Interviewer: The target is a TolC family type I secretion outer membrane protein from Pseudomonas, possibly a single domain of it: MQSGQARIRALQQAVISSERAQDSARKGFLAGSSTNVDILNAEEQVFIARRDLLEAKLRYLLARLQLAAAVGLLGEDDILQVNDYLGPKLALGY

The starting design is a 94-residue minibinder: ESEEEELSLEEIEEVLEDVEDFIDMIKEKMEDDDDDDDDDDDDDTKKMAKRFYKTWKGEIKMLLKILLKAAKKSGDKKLAKRIEKQLKKWRAMN

Predicted complex (target, then binder):
């Protein structure tokens, strides 16, 4: 339970840090202390951090929806599809 | 006891916004054809976007279907239509 939320919090901090680095690289480029390569690297890190954050949110939400299906939030057909798709990943510790 | 296991309309909308923004980012990176056909070692973010799409295509589709079902159960037709639009957009990306 806590590991999914802890991962999301860590990745939110990673997004914040990468966005700060992007801002610093852009300001440094304007001041002549950074290069275009520094800007491109920072943009890449922002993309990676946002990707990783979204991935963590997806995994957390999908696990919660499996629980919500147990309390009858979803239809029976959707439950069968979700369990078939998610069950192996959760059992294998993805 | 501080955790809500139910999927509220507000939570659905927040996740959907994150997904919408990321879908737009992925689409933009995958459709950047000025770098043309992705020769092997050009734009790393384009490669990461294509890999992410291939890896998560099924999961994001399933998440959007689950959100759509929840929005329809709640009777929020505006949210359901918005989710359907994103589901079609995600499926159309190659």
């Amino acid at each position: 339970m806590q590991s999914g939320q802890a991962r999301i919090r860590a990745l939110q901090q990673a997004v914040i840090s990468s966005e700060r680095a992007q801002d610093s690289a852009r300001k440094g480029f304007l001041a002549g202390s950074s290069t275009n390569v520094d800007i491109l690297n920072a943009e890449e890190q922002v993309f990676i951090a946002r990707r990783d954050l979204l991935e963590a949110k997806l995994r957390y939400l999908l696990a919660r929806l499996q629980l919500a299906a147990a309390v009858g939030l979803l239809g029976e057909d959707d439950i069968l599809q979700v369990n078939d798709y998610l069950g192996p990943k959760l059992a294998l510790g993805y | 006891e501080s955790e809500e296991e139910e999927l509220s309309l507000e939570e659905i909308e927040e996740v959907l916004e994150d997904v919408e923004d990321f879908i737009d980012m992925i689409k933009e990176k995958m459709e950047d054809d000025d770098d043309d056909d992705d020769d092997d070692d050009d734009d790393d973010t384009k490669k990461m976007a294509k890999r992410f799409y291939k890896t998560w295509k099924g999961e994001i589709k399933m998440l959007l279907k689950i959100l759509l079902k929840a929005a329809k159960k709640s009777g929020d037709k505006k949210l359901a239509k918005r989710i359907e639009k994103q589901l079609k957009k995600w499926r159309a990306m190659n």

How does it sit?

Designer: Two binder helices lie against a helical stretch of the target. On the first, binder F22, M25, I26 and K29 cover the patch from target F47 to L54, while E11 and D18 form salt bridges with target R64 and K57. The second runs along the target from E44 to L65. All structures and binding outcomes here are computed predictions, not measurements.

Interviewer: What does M to V at position 62, in the binder's second helix, do?

Designer: Predicted binding is about the same. Valine touches target Q81, V82 and Y85, where methionine has no consistent partner, but the added contact brings no clear benefit. The starting design remains the baseline.

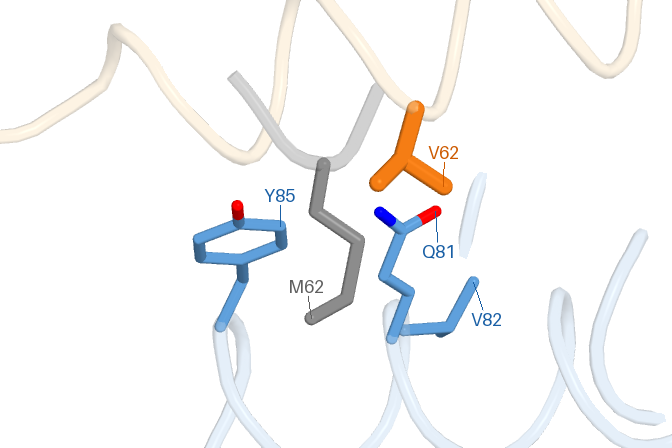
M to V at position 62 beside target Q81, V82 and Y85, with the old side chain gray, the new one orange and target residues blue. Here and below, any dashes link polar atoms that lie close in one sampled model; only those that persist from model to model count as bonds in the text.

Interviewer: And E to Y at position 6, in the first helix?

Designer: The calculation shows little difference, though with doubt. Glutamate only grazes target R64, and the tyrosine design has no reliable placement to interpret. It is not kept.

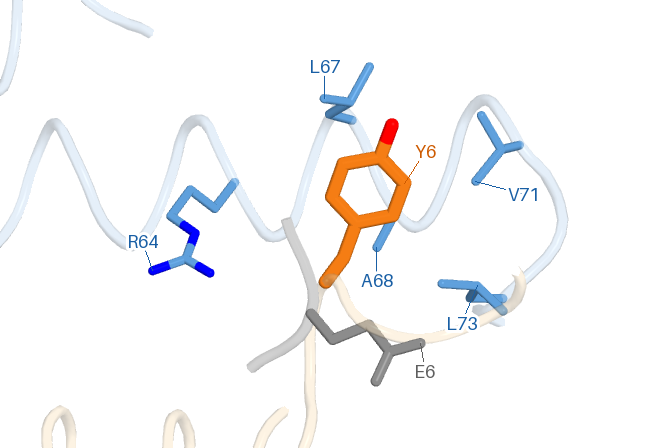
E to Y at position 6, with target R64, L67, A68, V71 and L73.

Interviewer: What about E to D at position 4?

Designer: That is predicted to be tolerated, with no gain. Both acids just brush target R64, so shortening the side chain probably matters little. The baseline stands.

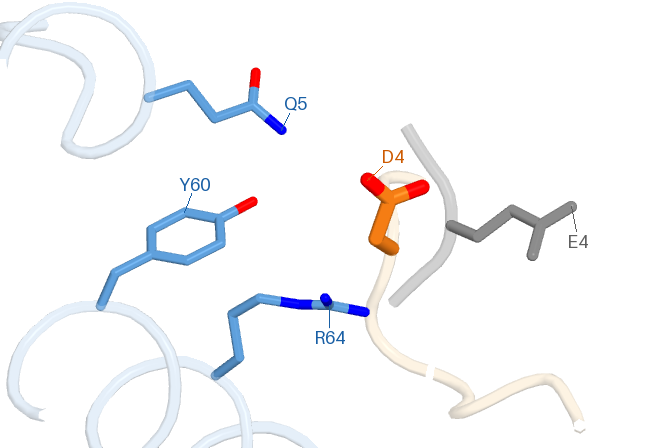
E to D at position 4, with target Q5, Y60 and R64.

Interviewer: How does S to I at position 8 fare?

Designer: Predicted binding is stronger. The small, polar serine has no lasting contact, whereas isoleucine rests on target L67, A68 and V71, plausibly burying that nonpolar patch. The binder also shifts, bringing its E5 onto target L73 and its L7 off L65, so the benefit may not be purely local. This design becomes the baseline.

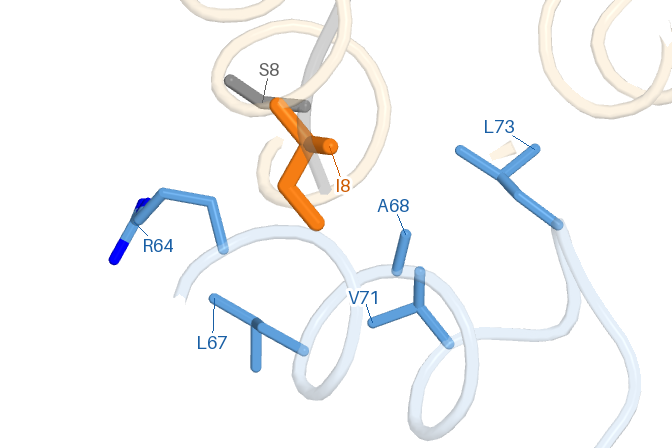
S to I at position 8, with target R64, L67, A68, V71 and L73 and the old binder laid onto the new pose.

Interviewer: What happens with L to I at position 63, in the second helix?

Designer: It is a predicted loss, so leucine stays. Both residues contact target L58 and L86, which leaves the result unexplained. Isoleucine branches closer to the backbone and may fit the helix less comfortably.

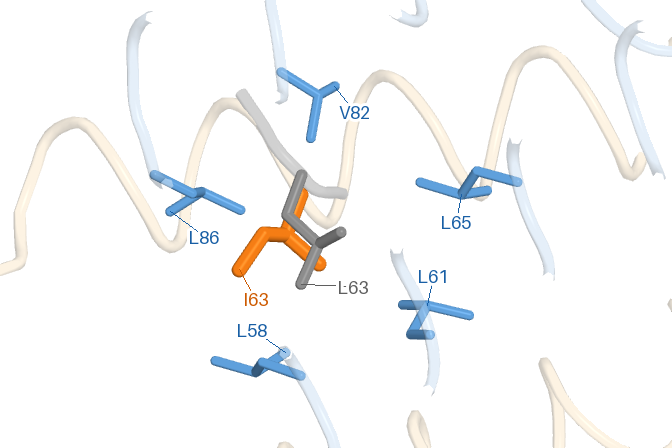
L to I at position 63, with target L58, L61, L65, V82 and L86.

Interviewer: And E to K at position 59, on the same helix?

Designer: The calculation disfavors it, and it is dropped. Glutamate lies against target Y85 and L86 and forms a salt bridge with K89. Lysine keeps the first two contacts but cannot pair with another positive charge, the likely cost.

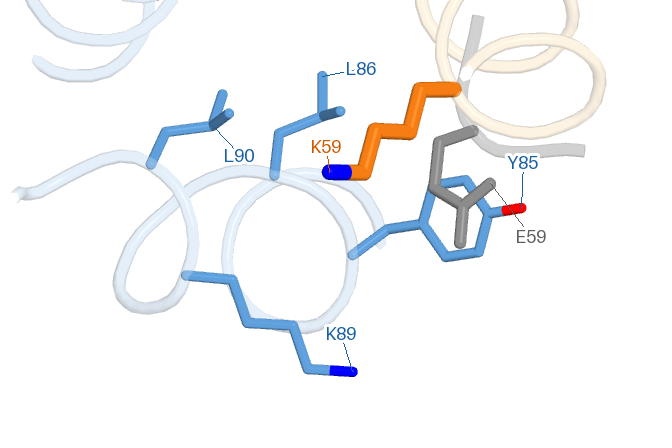
E to K at position 59, with target Y85, L86, K89 and L90.

Interviewer: What does W to H at position 56 do?

Designer: Predicted binding hardly changes. Tryptophan spans target E55, L86, K89 and L90, while the smaller histidine merely skims R51. The binder repositions, and new contacts, such as its I12 on target L61, may compensate. The baseline keeps tryptophan.

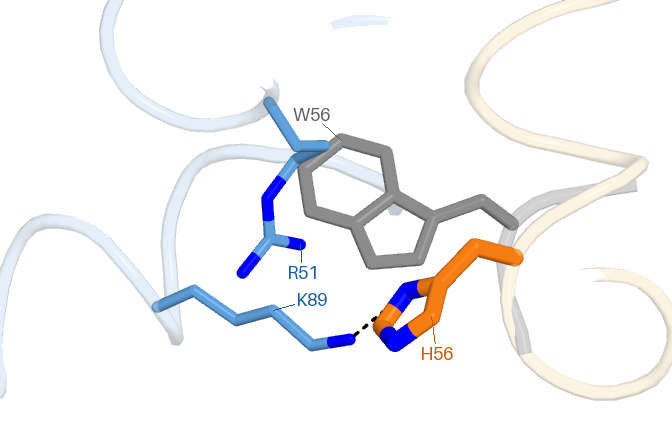
W to H at position 56, with target R51 and K89 and the old binder laid onto the new pose.

Interviewer: How about M to Q at position 25, in the first helix?

Designer: That is expected to hurt. Methionine lies across target F47 and R50, but glutamine loses F47 and scarcely reaches R50. A polar amide is probably a poorer cover for an aromatic ring, and methionine stays.

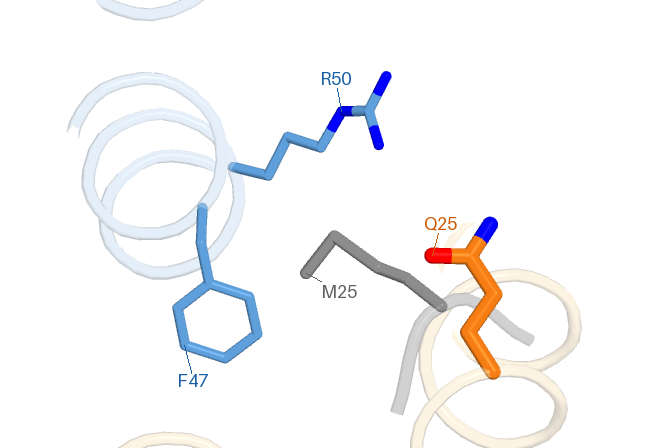
M to Q at position 25, with target F47 and R50.

Interviewer: And F to M at position 22, a turn away?

Designer: Predicted binding is much weaker, so phenylalanine is retained. Its ring sits among target F47, R50, R51 and L54, and a flexible methionine may not replace that broad, rigid surface. The new design cannot be placed with confidence, so its contacts are unknown.

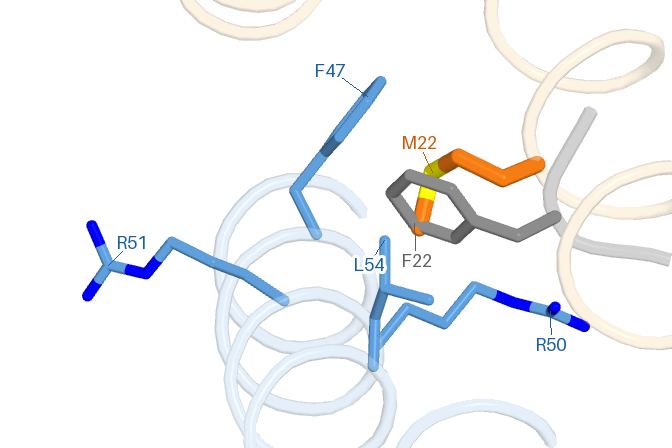
F to M at position 22, with target F47, R50, R51 and L54.

Interviewer: What comes of E to L at position 59?

Designer: A predicted loss, leaving the baseline unchanged. Leucine contacts target Y85 and L86 but gives up the salt bridge with K89. Since it is uncharged, repulsion alone cannot explain the results here; the missing acid fits both leucine and lysine.

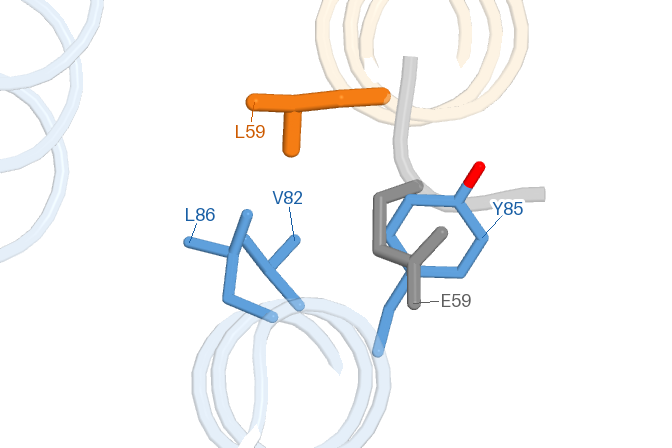
E to L at position 59, with target V82, Y85 and L86 and the old binder laid onto the new pose.

Interviewer: What about D to R at position 44, where the second helix begins?

Designer: It is predicted to be advantageous. The binder's aspartate sits close to target E44, one negative charge against another. Arginine turns that likely repulsion into a salt bridge, with no other contacts changing. The baseline now carries I8 and R44.

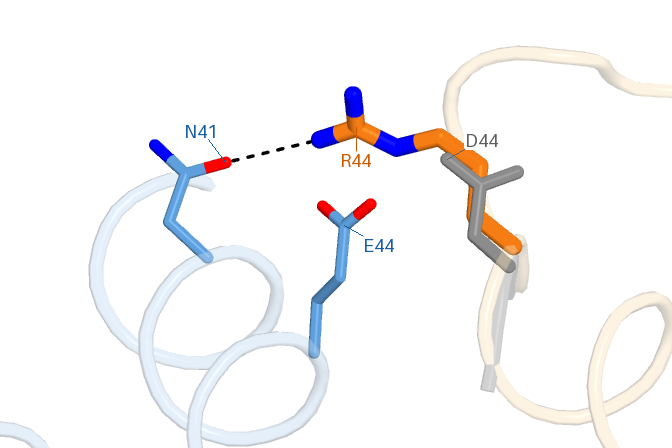
D to R at position 44, with target N41 and E44.

Interviewer: How does W to H at position 56 fare on this baseline?

Designer: Here predicted binding is weaker, and tryptophan stays. Its contacts with target E55, L86, K89 and L90 vanish, and histidine finds no stable partner. The same substitution was neutral earlier, so its cost seems to depend on how the rest of the binder settles.

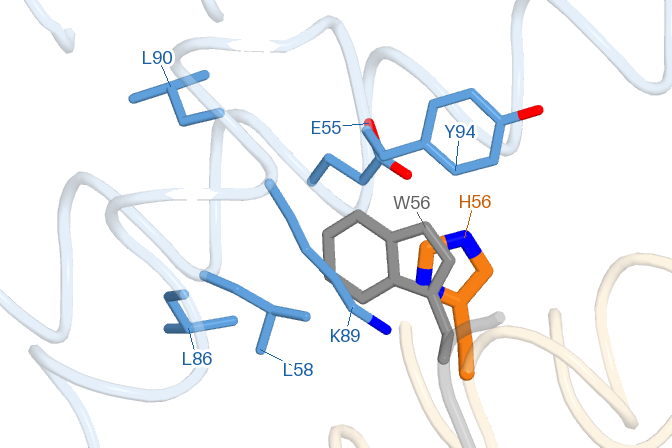
W to H at position 56, with target E55, L58, L86, K89, L90 and Y94.

Interviewer: And M to W at position 48, in the second helix?

Designer: The calculation strongly disfavors it, so it is set aside. Methionine fits against target E44, F47 and I48. Tryptophan loses I48, and binder F22, W56 and L63 also shed contacts, suggesting that the bulky ring disturbs the wider fit.

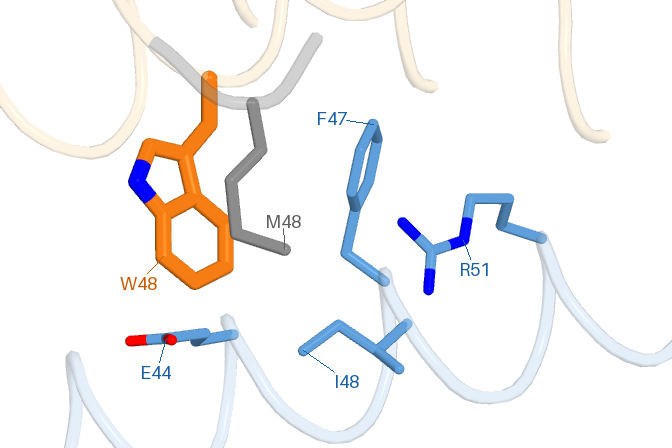
M to W at position 48, with target E44, F47, I48 and R51.

Interviewer: What does E to K at position 5 do, near the binder's N-terminus?

Designer: It is a large predicted loss, and glutamate stays. Both side chains touch target L73, so the local contact offers no explanation. Binder I8 does slip from target L67 and A68 toward L65, which may contribute.

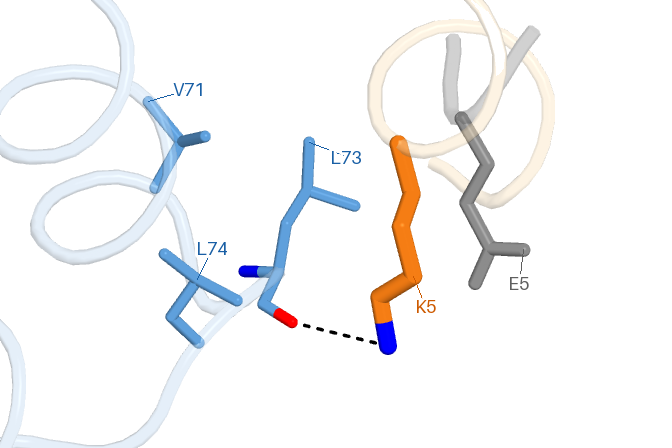
E to K at position 5, with target V71, L73 and L74.

Interviewer: How about E to Y at position 59?

Designer: That is predicted to be very damaging and is not kept. Tyrosine contacts target L58, Y85, L86 and L90 and hydrogen-bonds to the L58 backbone. Yet the K89 salt bridge goes, as do the contacts from binder T55 and W56 to that lysine. The extra packing apparently cannot replace them.

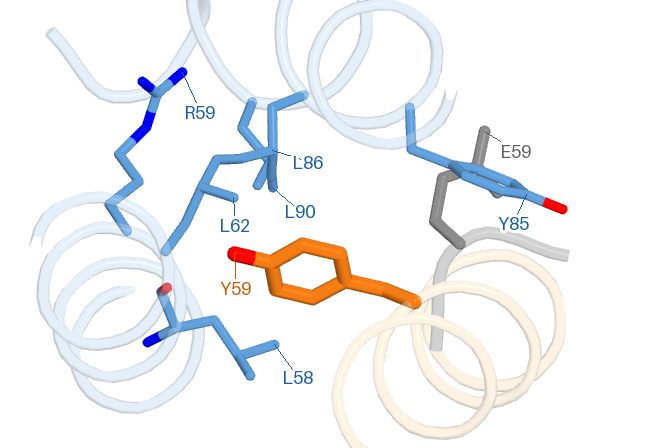
E to Y at position 59, with target L58, R59, L62, Y85, L86 and L90 and the old binder laid onto the new pose.

Interviewer: And I to V at position 66, further along the second helix?

Designer: It is expected to help, and it joins the baseline. Isoleucine touches target L74, D78 and V82, while valine keeps only L74, so the local contacts do not account for the gain. The smaller residue may let the helices settle, as binder E59 picks up target Y85 and I8 picks up R64.

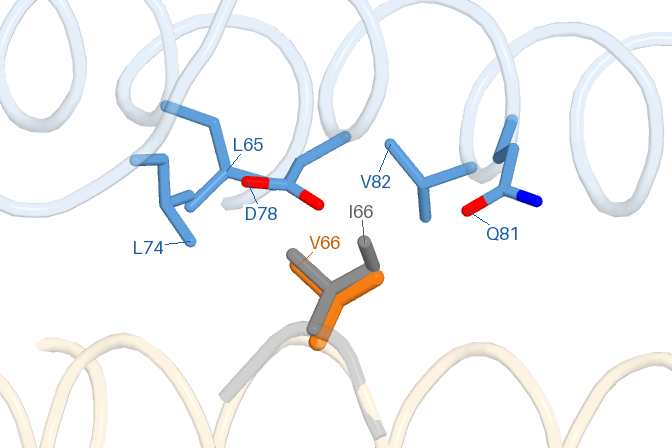
I to V at position 66, with target L65, L74, D78, Q81 and V82.

Interviewer: What happens with E to R at position 59?

Designer: Predicted binding is far weaker, so glutamate remains. Arginine leans on target Y85 and hydrogen-bonds to its backbone, but loses L86 and the K89 salt bridge. Every replacement at this position loses that charge pair, making it the likeliest shared cause.

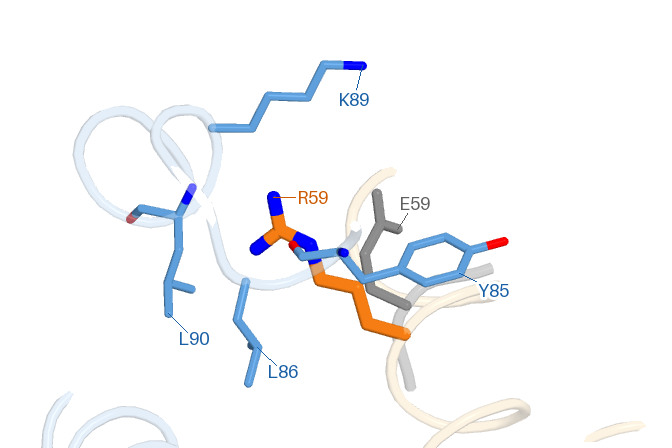
E to R at position 59, with target Y85, L86, K89 and L90.

Interviewer: Which design comes out best overall?

Designer: The one combining S to I at position 8, D to R at position 44 and I to V at position 66. Its predicted binding is much stronger than the starting design's, and its interface is modelled with confidence.

Its sequence is: ESEEEELILEEIEEVLEDVEDFIDMIKEKMEDDDDDDDDDDDDRTKKMAKRFYKTWKGEIKMLLKVLLKAAKKSGDKKLAKRIEKQLKKWRAMN

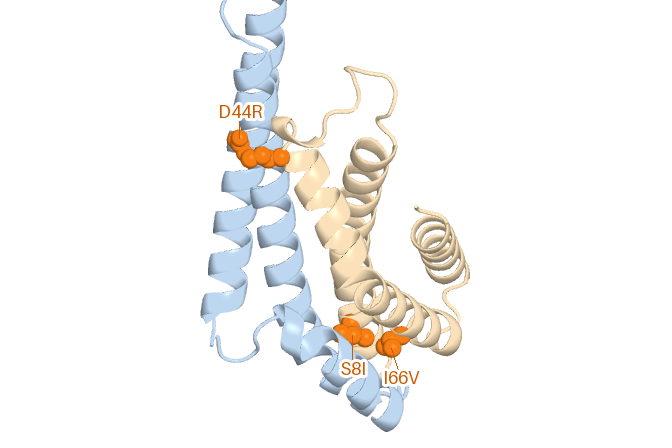
The whole final complex, with the target pale blue, the binder pale orange and the side chains that differ from the start as orange spheres.

Interviewer: So what does this target want from a binder?

Designer: The predictions favor nonpolar cover around target F47, with phenylalanine at binder position 22 and methionines at 25 and 48. They also favor isoleucine at 8 by target A68, leucine at 63 against L58 and L86, and a compact valine at 66 against L74. Tryptophan at 56 is the safer choice, though the evidence is mixed.

Charges should complement the target: glutamate at binder position 59 for K89, and arginine at 44 for E44. Binder E11 and D18 also pair with target R64 and K57, but their importance is untested.

The calculations argue against giving up the acid at 59 or the ring at 22, and against glutamine at 25, tryptophan at 48, isoleucine at 63 and lysine at 5. Added contact alone does not ensure a predicted gain; a side chain has to suit the shape and charge of its patch.